The starting design is a 112-residue nanobody resting against a largely hydrophobic patch of helices and loops on its target, 2-dehydro-3-deoxy-phosphogluconate aldolase from Gammaproteobacteria. Every structure and binding effect described here is computed rather than measured.

Target sequence: MKNWKTSAEAILTTGPVVPVIVVNKLEHAVPMAKALVAGGVRVLEVTLRTACAMDAIRAIAKEVPEAIVGAGTVLNPQQLAEVTEAGAQFAISPGLTEPLLKAATEGTIPLIPGISTVSELMLGMDYGLKAFKFFPAEANGGTQKRCRRLPGRSLRYVSARPAASLRQTIVTIWR

Starting nanobody: EVQLVESGGGLVQAGGSLRLSCVASGITLEDHFNAWYRQPPGNERDWVATIYDEFTFYADSVKGRFTVSRDNAKNTLYLQMNSLEPEDTATYYCWDINDFIWGQGTLVTVSS

The predicted pose of the binder on its target:
Amino acid sequence: MKNWKTSAEAILTTGPVVPVIVVNKLEHAVPMAKALVAGGVRVLEVTLRTACAMDAIRAIAKEVPEAIVGAGTVLNPQQLAEVTEAGAQFAISPGLTEPLLKAATEGTIPLIPGISTVSELMLGMDYGLKAFKFFPAEANGGTQKRCRRLPGRSLRYVSARPAASLRQTIVTIWR
Amino acid sequence: EVQLVESGGGLVQAGGSLRLSCVASGITLEDHFNAWYRQPPGNERDWVATIYDEFTFYADSVKGRFTVSRDNAKNTLYLQMNSLEPEDTATYYCWDINDFIWGQGTLVTVSS
Repeated sequence: MKNWKTSAEAILTTGPVVPVIVVNKLEHAVPMAKALVAGGVRVLEVTLRTACAMDAIRAIAKEVPEAIVGAGTVLNPQQLAEVTEAGAQFAISPGLTEPLLKAATEGTIPLIPGISTVSELMLGMDYGLKAFKFFPAEANGGTQKRCRRLPGRSLRYVSARPAASLRQTIVTIWR
Repeated sequence: EVQLVESGGGLVQAGGSLRLSCVASGITLEDHFNAWYRQPPGNERDWVATIYDEFTFYADSVKGRFTVSRDNAKNTLYLQMNSLEPEDTATYYCWDINDFIWGQGTLVTVSS
């Protein structure tokens, strides 16, 4: 994507783990980010599920510049624009819609949408996206979540052209 | 009540070993980022080690000497400290980063 400051692949391959962070109190944002960066975990996905999430993204982007902070649970073009303004370097959505895909192609940060079907993959690829978060319907073919759901949740890089092996990034849900 | 309680600190001679424990209650450590920090006398808290699932991370000053581990069944974080040096003297704290919960600390004194 020519408008994106950094490719989704470059972000996803920075390190072995991309934690999903839920910031419940704004004053926790910077200490949490500094601790993760100190531990070698630079790519941080802050979910928009809490009232202070946007301010947390802004604080981390400003005060922890060595972190690659991004936004999770981005649902629509307005949120994508807001997290971009706040300093997010990437956005992750639980799914995809054409308005969100269009906004991503016009924006400056990568969108990594969630998919679970070939049709969703095809739609994202029609808009020129090459990296996707894969959500299988059931992790082990049964009704039970995996016991290691957080460490076993991987972002799957899916290339539009088969080439080298897919790179896997572990995405962690932060509670 | 949510708390982290460290234990296992004490006085040890240089070259010795100690194992610290951090027992969590009211929260579950599994699937969290947990860390050990230490505060030397008269200094700020310094990061020591972090654990998440199978991934462990260490400060350069302790790499090769300290090992962080977690027993999810016991909801307990550990720090095995080997080849202790006087510079390792500090109060050691465990931290659950996800829930932003600090322990009260356990004192380790390494005599020369």

Numbering runs sequentially along each chain. The binder's CDR1 loop sets Phe33 against target Val17, Pro19 and Leu36. In CDR2, Tyr52, Phe55 and Phe57 cover target Pro16, Val17, Gly39 and Val41, while framework Trp47 meets target Ala38 and Gly39. CDR3 lays Trp95, Ile97 and Phe100 along the target's helical His28, Pro31, Met32 and Ala35. This design is the first baseline, and any variant that beats the baseline replaces it.

## Variant 1: T50Y/F55I

Problem: Would you expect T50Y/F55I to destabilise the complex?

Solution: Yes, it is likely much less stable. Binder Phe55 gives up the ring that covers target Pro16 and Val17, while Thr50, with no lasting contact, becomes bulkier. The variant has no reliable pose, so either change could be responsible.

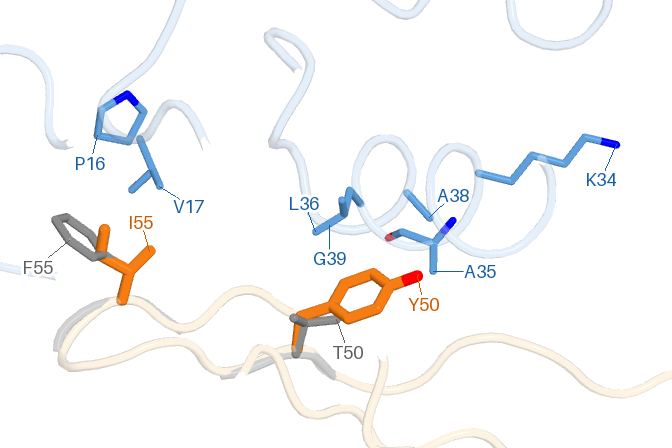
T50Y/F55I on the baseline pose near target Pro16, Val17 and Ala38, with old side chains gray, new ones orange and target residues blue. Here and below, any dashes link polar atoms that lie close in one sampled model; the text goes by what most predictions agree on, which may be fewer bonds.

## Variant 2: Y52M/D53Q

Problem: Does Y52M/D53Q weaken or strengthen binding?

Solution: It weakens predicted binding. Binder Tyr52 leans on target Val17, whereas Asp53 has no steady partner. Flexible methionine may replace the ring poorly, though the new contacts are uncertain.

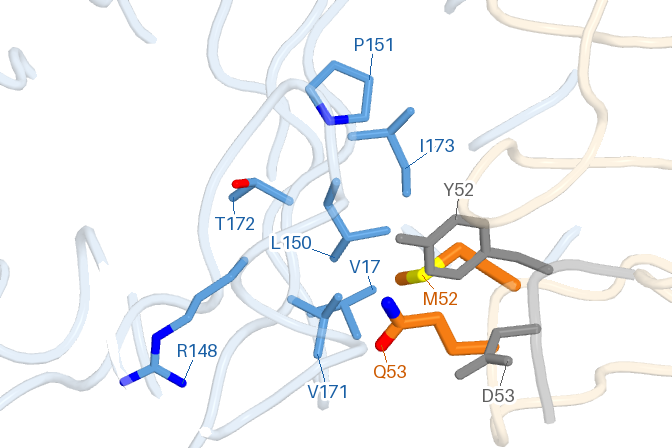
Y52M/D53Q with target Val17, Pro151 and Thr172.

## Variant 3: F57Q/F100L

Problem: Could F57Q/F100L give the binder a tighter hold?

Solution: No, a far looser hold is predicted. Binder Phe57 covers target Gly39 and Val41, and binder Phe100 spans target His28, Pro31 and Met32. Removing both rings may cost too much packing, but no dependable pose emerges.

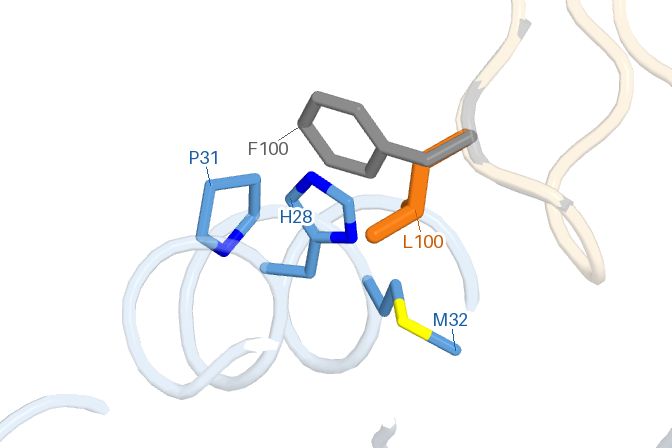
F100L on the baseline pose beside target His28, Pro31 and Met32.

## Variant 4: E54T/F57N/I97V/N98K

Problem: Would you expect E54T/F57N/I97V/N98K to destabilise the complex?

Solution: Yes, it is likely destabilised. In a shifted pose, binder Asn57 hydrogen-bonds to the target's Gly39 backbone, but Val97 only grazes target Met32, where the longer isoleucine packs. Binder Lys98 brushes target Ser165, and position 54 stays unengaged. Lost hydrophobic contact may outweigh the new bond.

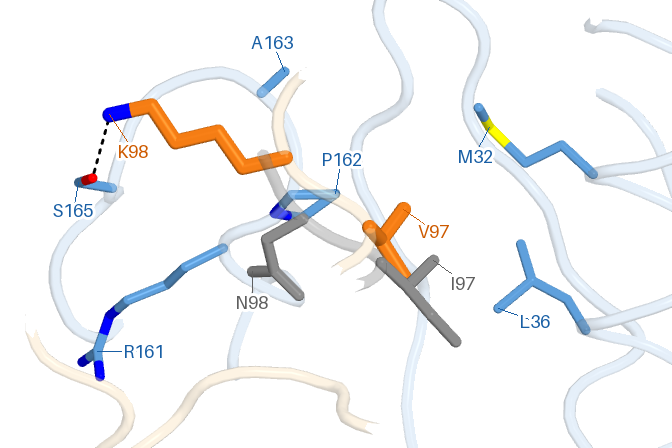
I97V/N98K with target Met32, Leu36 and Ser165, the old binder overlaid on the new pose.

## Variant 5: H32L/F100P

Problem: Does H32L/F100P weaken or strengthen binding?

Solution: Predicted binding weakens sharply, leaving no clear pose. Binder His32 has no regular contact, so suspicion falls on position 100. Proline constrains the backbone and lacks phenylalanine's reach across the target helix.

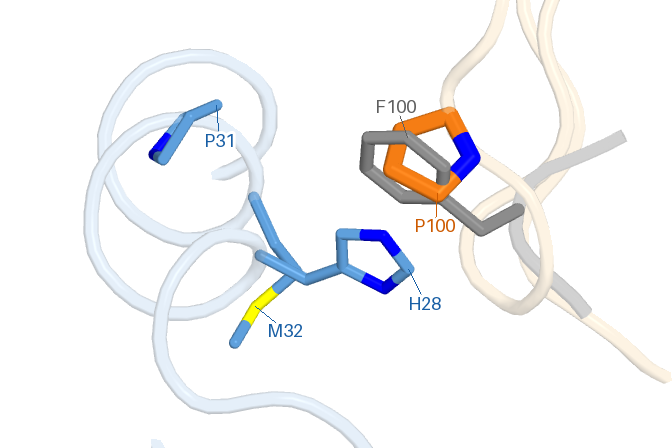
F100P beside target His28, Pro31 and Met32.

## Variant 6: Y52G/D53G/F57Y/I97A

Problem: Could Y52G/D53G/F57Y/I97A tighten the hold?

Solution: No, the modelled hold is much looser. The binder loses side chains that meet target Val17 and Met32, and adjacent glycines may make CDR2 floppy. Without a trustworthy pose, the effect of Tyr57's added hydroxyl is unknown.

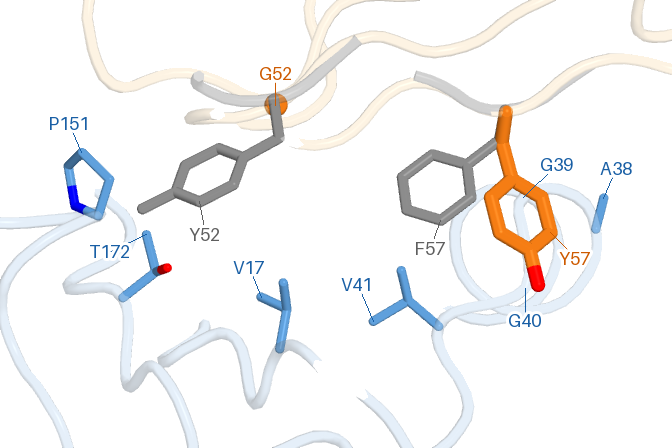
Y52G/F57Y on the baseline pose near target Val17, Gly39 and Val41.

## Variant 7: D31Y/W95Y/N98R/D99E

Problem: Should D31Y/W95Y/N98R/D99E destabilise the complex?

Solution: Yes, a large loss of stability is predicted. Of these binder residues, only Trp95 packs firmly, against target Ala35, while Asn98 skims target Met32. The variant cannot be placed reliably, so the cause stays unresolved.

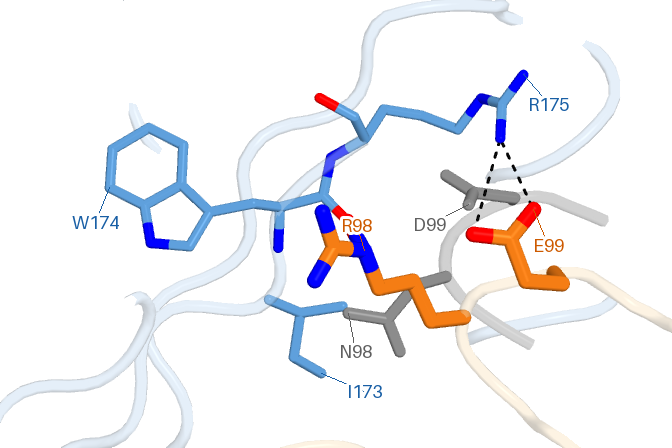
N98R/D99E with target Ile173, Trp174 and Arg175.

## Variant 8: Y52E/F55N/N98L/D99E

Problem: Does Y52E/F55N/N98L/D99E weaken or strengthen binding?

Solution: It greatly weakens computed binding. The binder's rings over target Pro16 and Val17 become charged or polar groups, probably a poor match for that greasy surface. Where the new side chains sit is unclear.

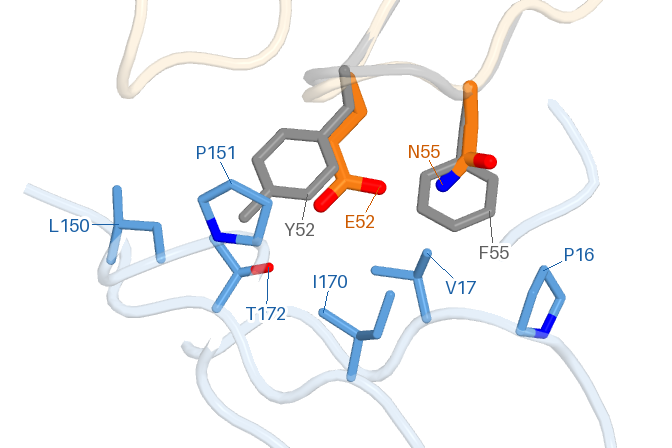
Y52E/F55N on the baseline pose near target Pro16 and Val17.

## Variant 9: D31N/F33Y/Y52I/N98S

Problem: Could D31N/F33Y/Y52I/N98S give a tighter hold?

Solution: Yes, a tighter hold is predicted, and all four changes enter the baseline. As the pose shifts, binder Tyr33 keeps phenylalanine's contact with target Pro19 and adds hydrogen bonds to the backbone of target Val20 and Arg153. Binder Asn31, Ile52 and Ser98 make only glancing contacts. Tyrosine's pairing of ring and hydroxyl is a plausible contributor, though no variant isolates it.

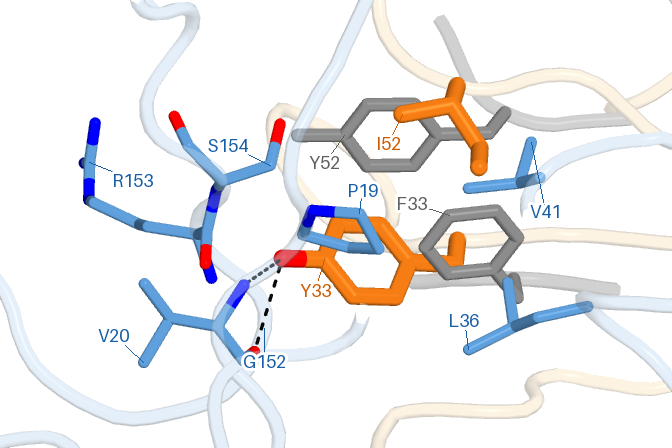
F33Y/Y52I with target Pro19, Val20, Leu36 and Arg153.

## Variant 10: N31D/I52Y/F55Y/S98T

Problem: Would you expect N31D/I52Y/F55Y/S98T to destabilise the complex?

Solution: Yes, likely by a wide margin. Binder Tyr52 regains its packing against target Val17, and Tyr55 keeps phenylalanine's partners. However, the pose moves and binder Tyr33 loses its hydrogen bond to target Val20, which may explain part of the drop.

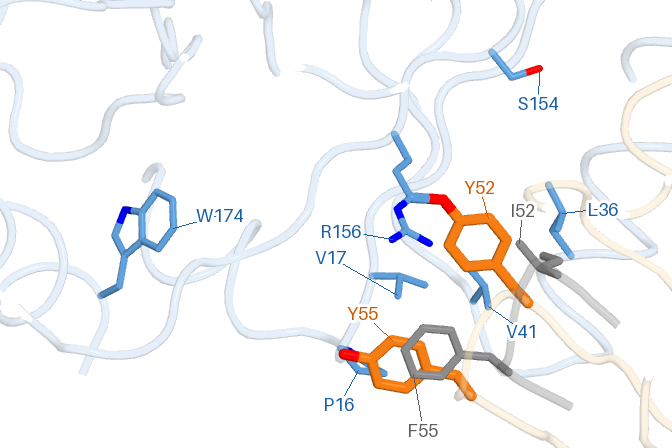
I52Y/F55Y with target Pro16, Val17 and Val41.

## Variant 11: F55M/F100L

Problem: Does F55M/F100L weaken or strengthen binding?

Solution: It is expected to weaken binding severely, and no convincing pose appears. Both replacements are hydrophobic, which suggests that greasiness alone is insufficient. The target's Pro16 loop, its helix or both may prefer a flat ring.

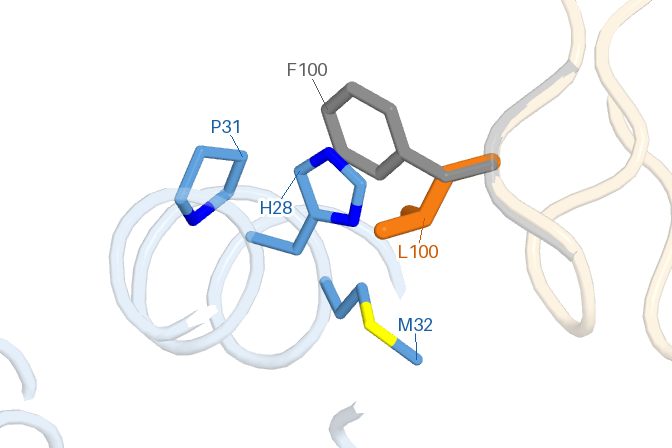
F100L overlaid on the baseline pose at target His28, Pro31 and Met32.

## Variant 12: F55W/S98K

Problem: Could F55W/S98K tighten the hold?

Solution: No, the predicted hold is far looser. Binder Trp55 still covers target Pro16 and Val17, and Lys98, like serine, grazes target Val22 and Met32. The pose shifts, but the contacts do not explain the loss.

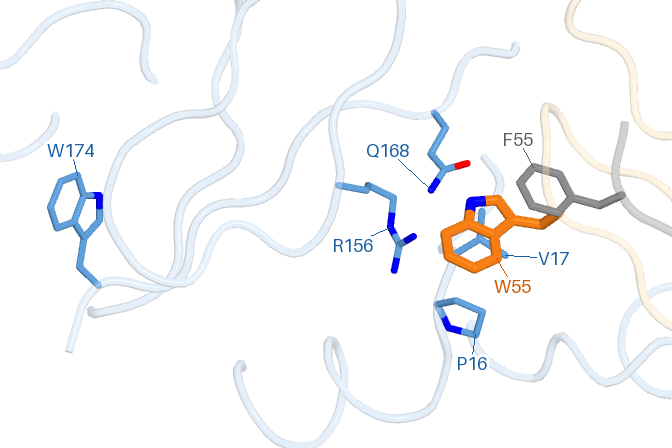
F55W with target Pro16, Val17 and Arg156.

## Variant 13: E54D/W95F

Problem: Would you expect E54D/W95F to destabilise the complex?

Solution: No, it is likely much more stable, and both changes join the baseline. Binder Asp54 loses glutamate's salt bridge to target Arg156, and Phe95 merely brushes target Ala35, where tryptophan covers both Pro31 and Ala35. Meanwhile the pose shifts and binder Ile97 gains packing against that alanine. The smaller ring may let CDR3 settle better, though the contacts hardly account for so large a gain.

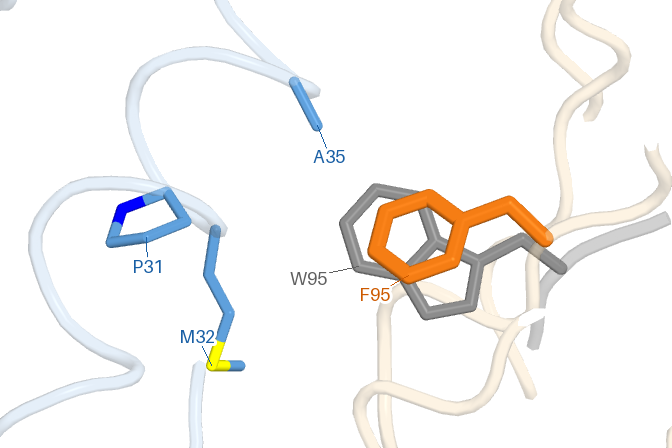
W95F beside target Pro31, Met32 and Ala35.

## Variant 14: F55L/F100A

Problem: Does F55L/F100A weaken or strengthen binding?

Solution: Modelled binding weakens greatly. Binder Ala100 keeps target His28 but loses Pro31 and Met32, while position 55 moves from target Pro16 to Val17. Alanine is probably too short to cover the helix.

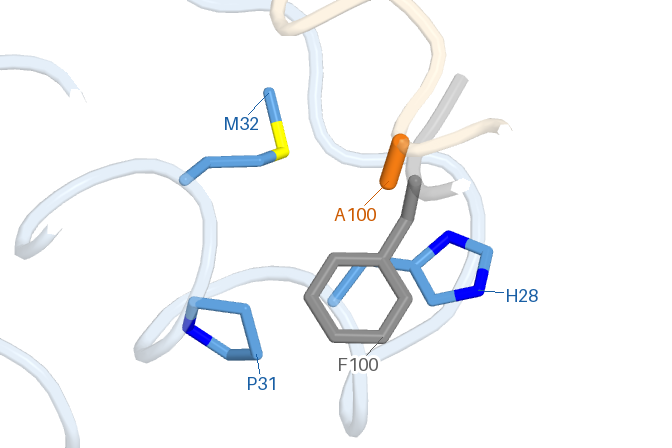
F100A beside target His28, Pro31 and Met32.

## Variant 15: D54P/F57S

Problem: Could D54P/F57S give a tighter hold?

Solution: Yes, the computed hold is tighter, and both changes are kept. Binder Ser57 trades ring packing for a hydrogen bond to the target's Gly39 backbone. In the shifted pose, binder Ile52, Phe55 and Phe95 gain packing against target Val17, Val41 and Ala35, respectively. Asparagine also bonds to that backbone in variant 4, so the bond alone guarantees nothing. Serine's small size may help, as may loop stiffening by binder Pro54, which has no steady target contact.

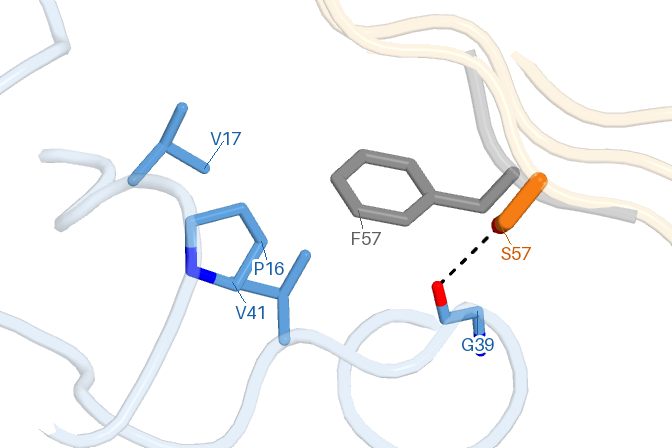
F57S with target Pro16, Val17, Gly39 and Val41.

## What this target wants

Variant 15 is the best design overall. It carries D31N/F33Y/Y52I/E54P/F57S/W95F/N98S and is predicted to bind far better than the start, with a confidently modelled interface.

Final nanobody: EVQLVESGGGLVQAGGSLRLSCVASGITLENHYNAWYRQPPGNERDWVATIIDPFTSYADSVKGRFTVSRDNAKNTLYLQMNSLEPEDTATYYCFDISDFIWGQGTLVTVSS

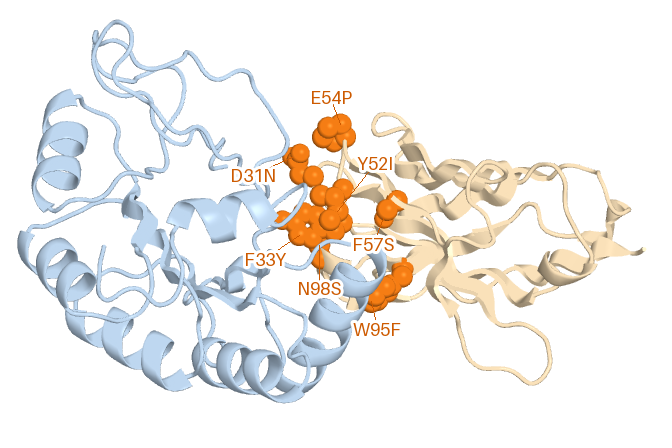
The final complex, with the target pale blue, the binder pale orange and side chains that differ from the start as orange spheres.

The predictions favor hydrophobic coverage anchored by hydrogen bonds to the target backbone. On the helical side, binder Phe100 spans target His28, Pro31 and Met32, with binder Ile97, Phe95 and Trp47 continuing the cover through target Gly39. On the loops, binder Phe55 meets target Pro16 and Val41, Ile52 meets target Val17, and Asn31 meets target Pro151. The favored anchors are a tyrosine at binder position 33, bonding to target Val20, and a small serine at 57, bonding to target Gly39.

The predictions argue against replacing binder Phe55 or Phe100: every variant that does so fares far worse, although each carries more than one change. Variants that shorten binder Ile97 also lose ground. Bulk is not needed everywhere, however, since the favored combination has smaller side chains at binder positions 52, 57 and 95.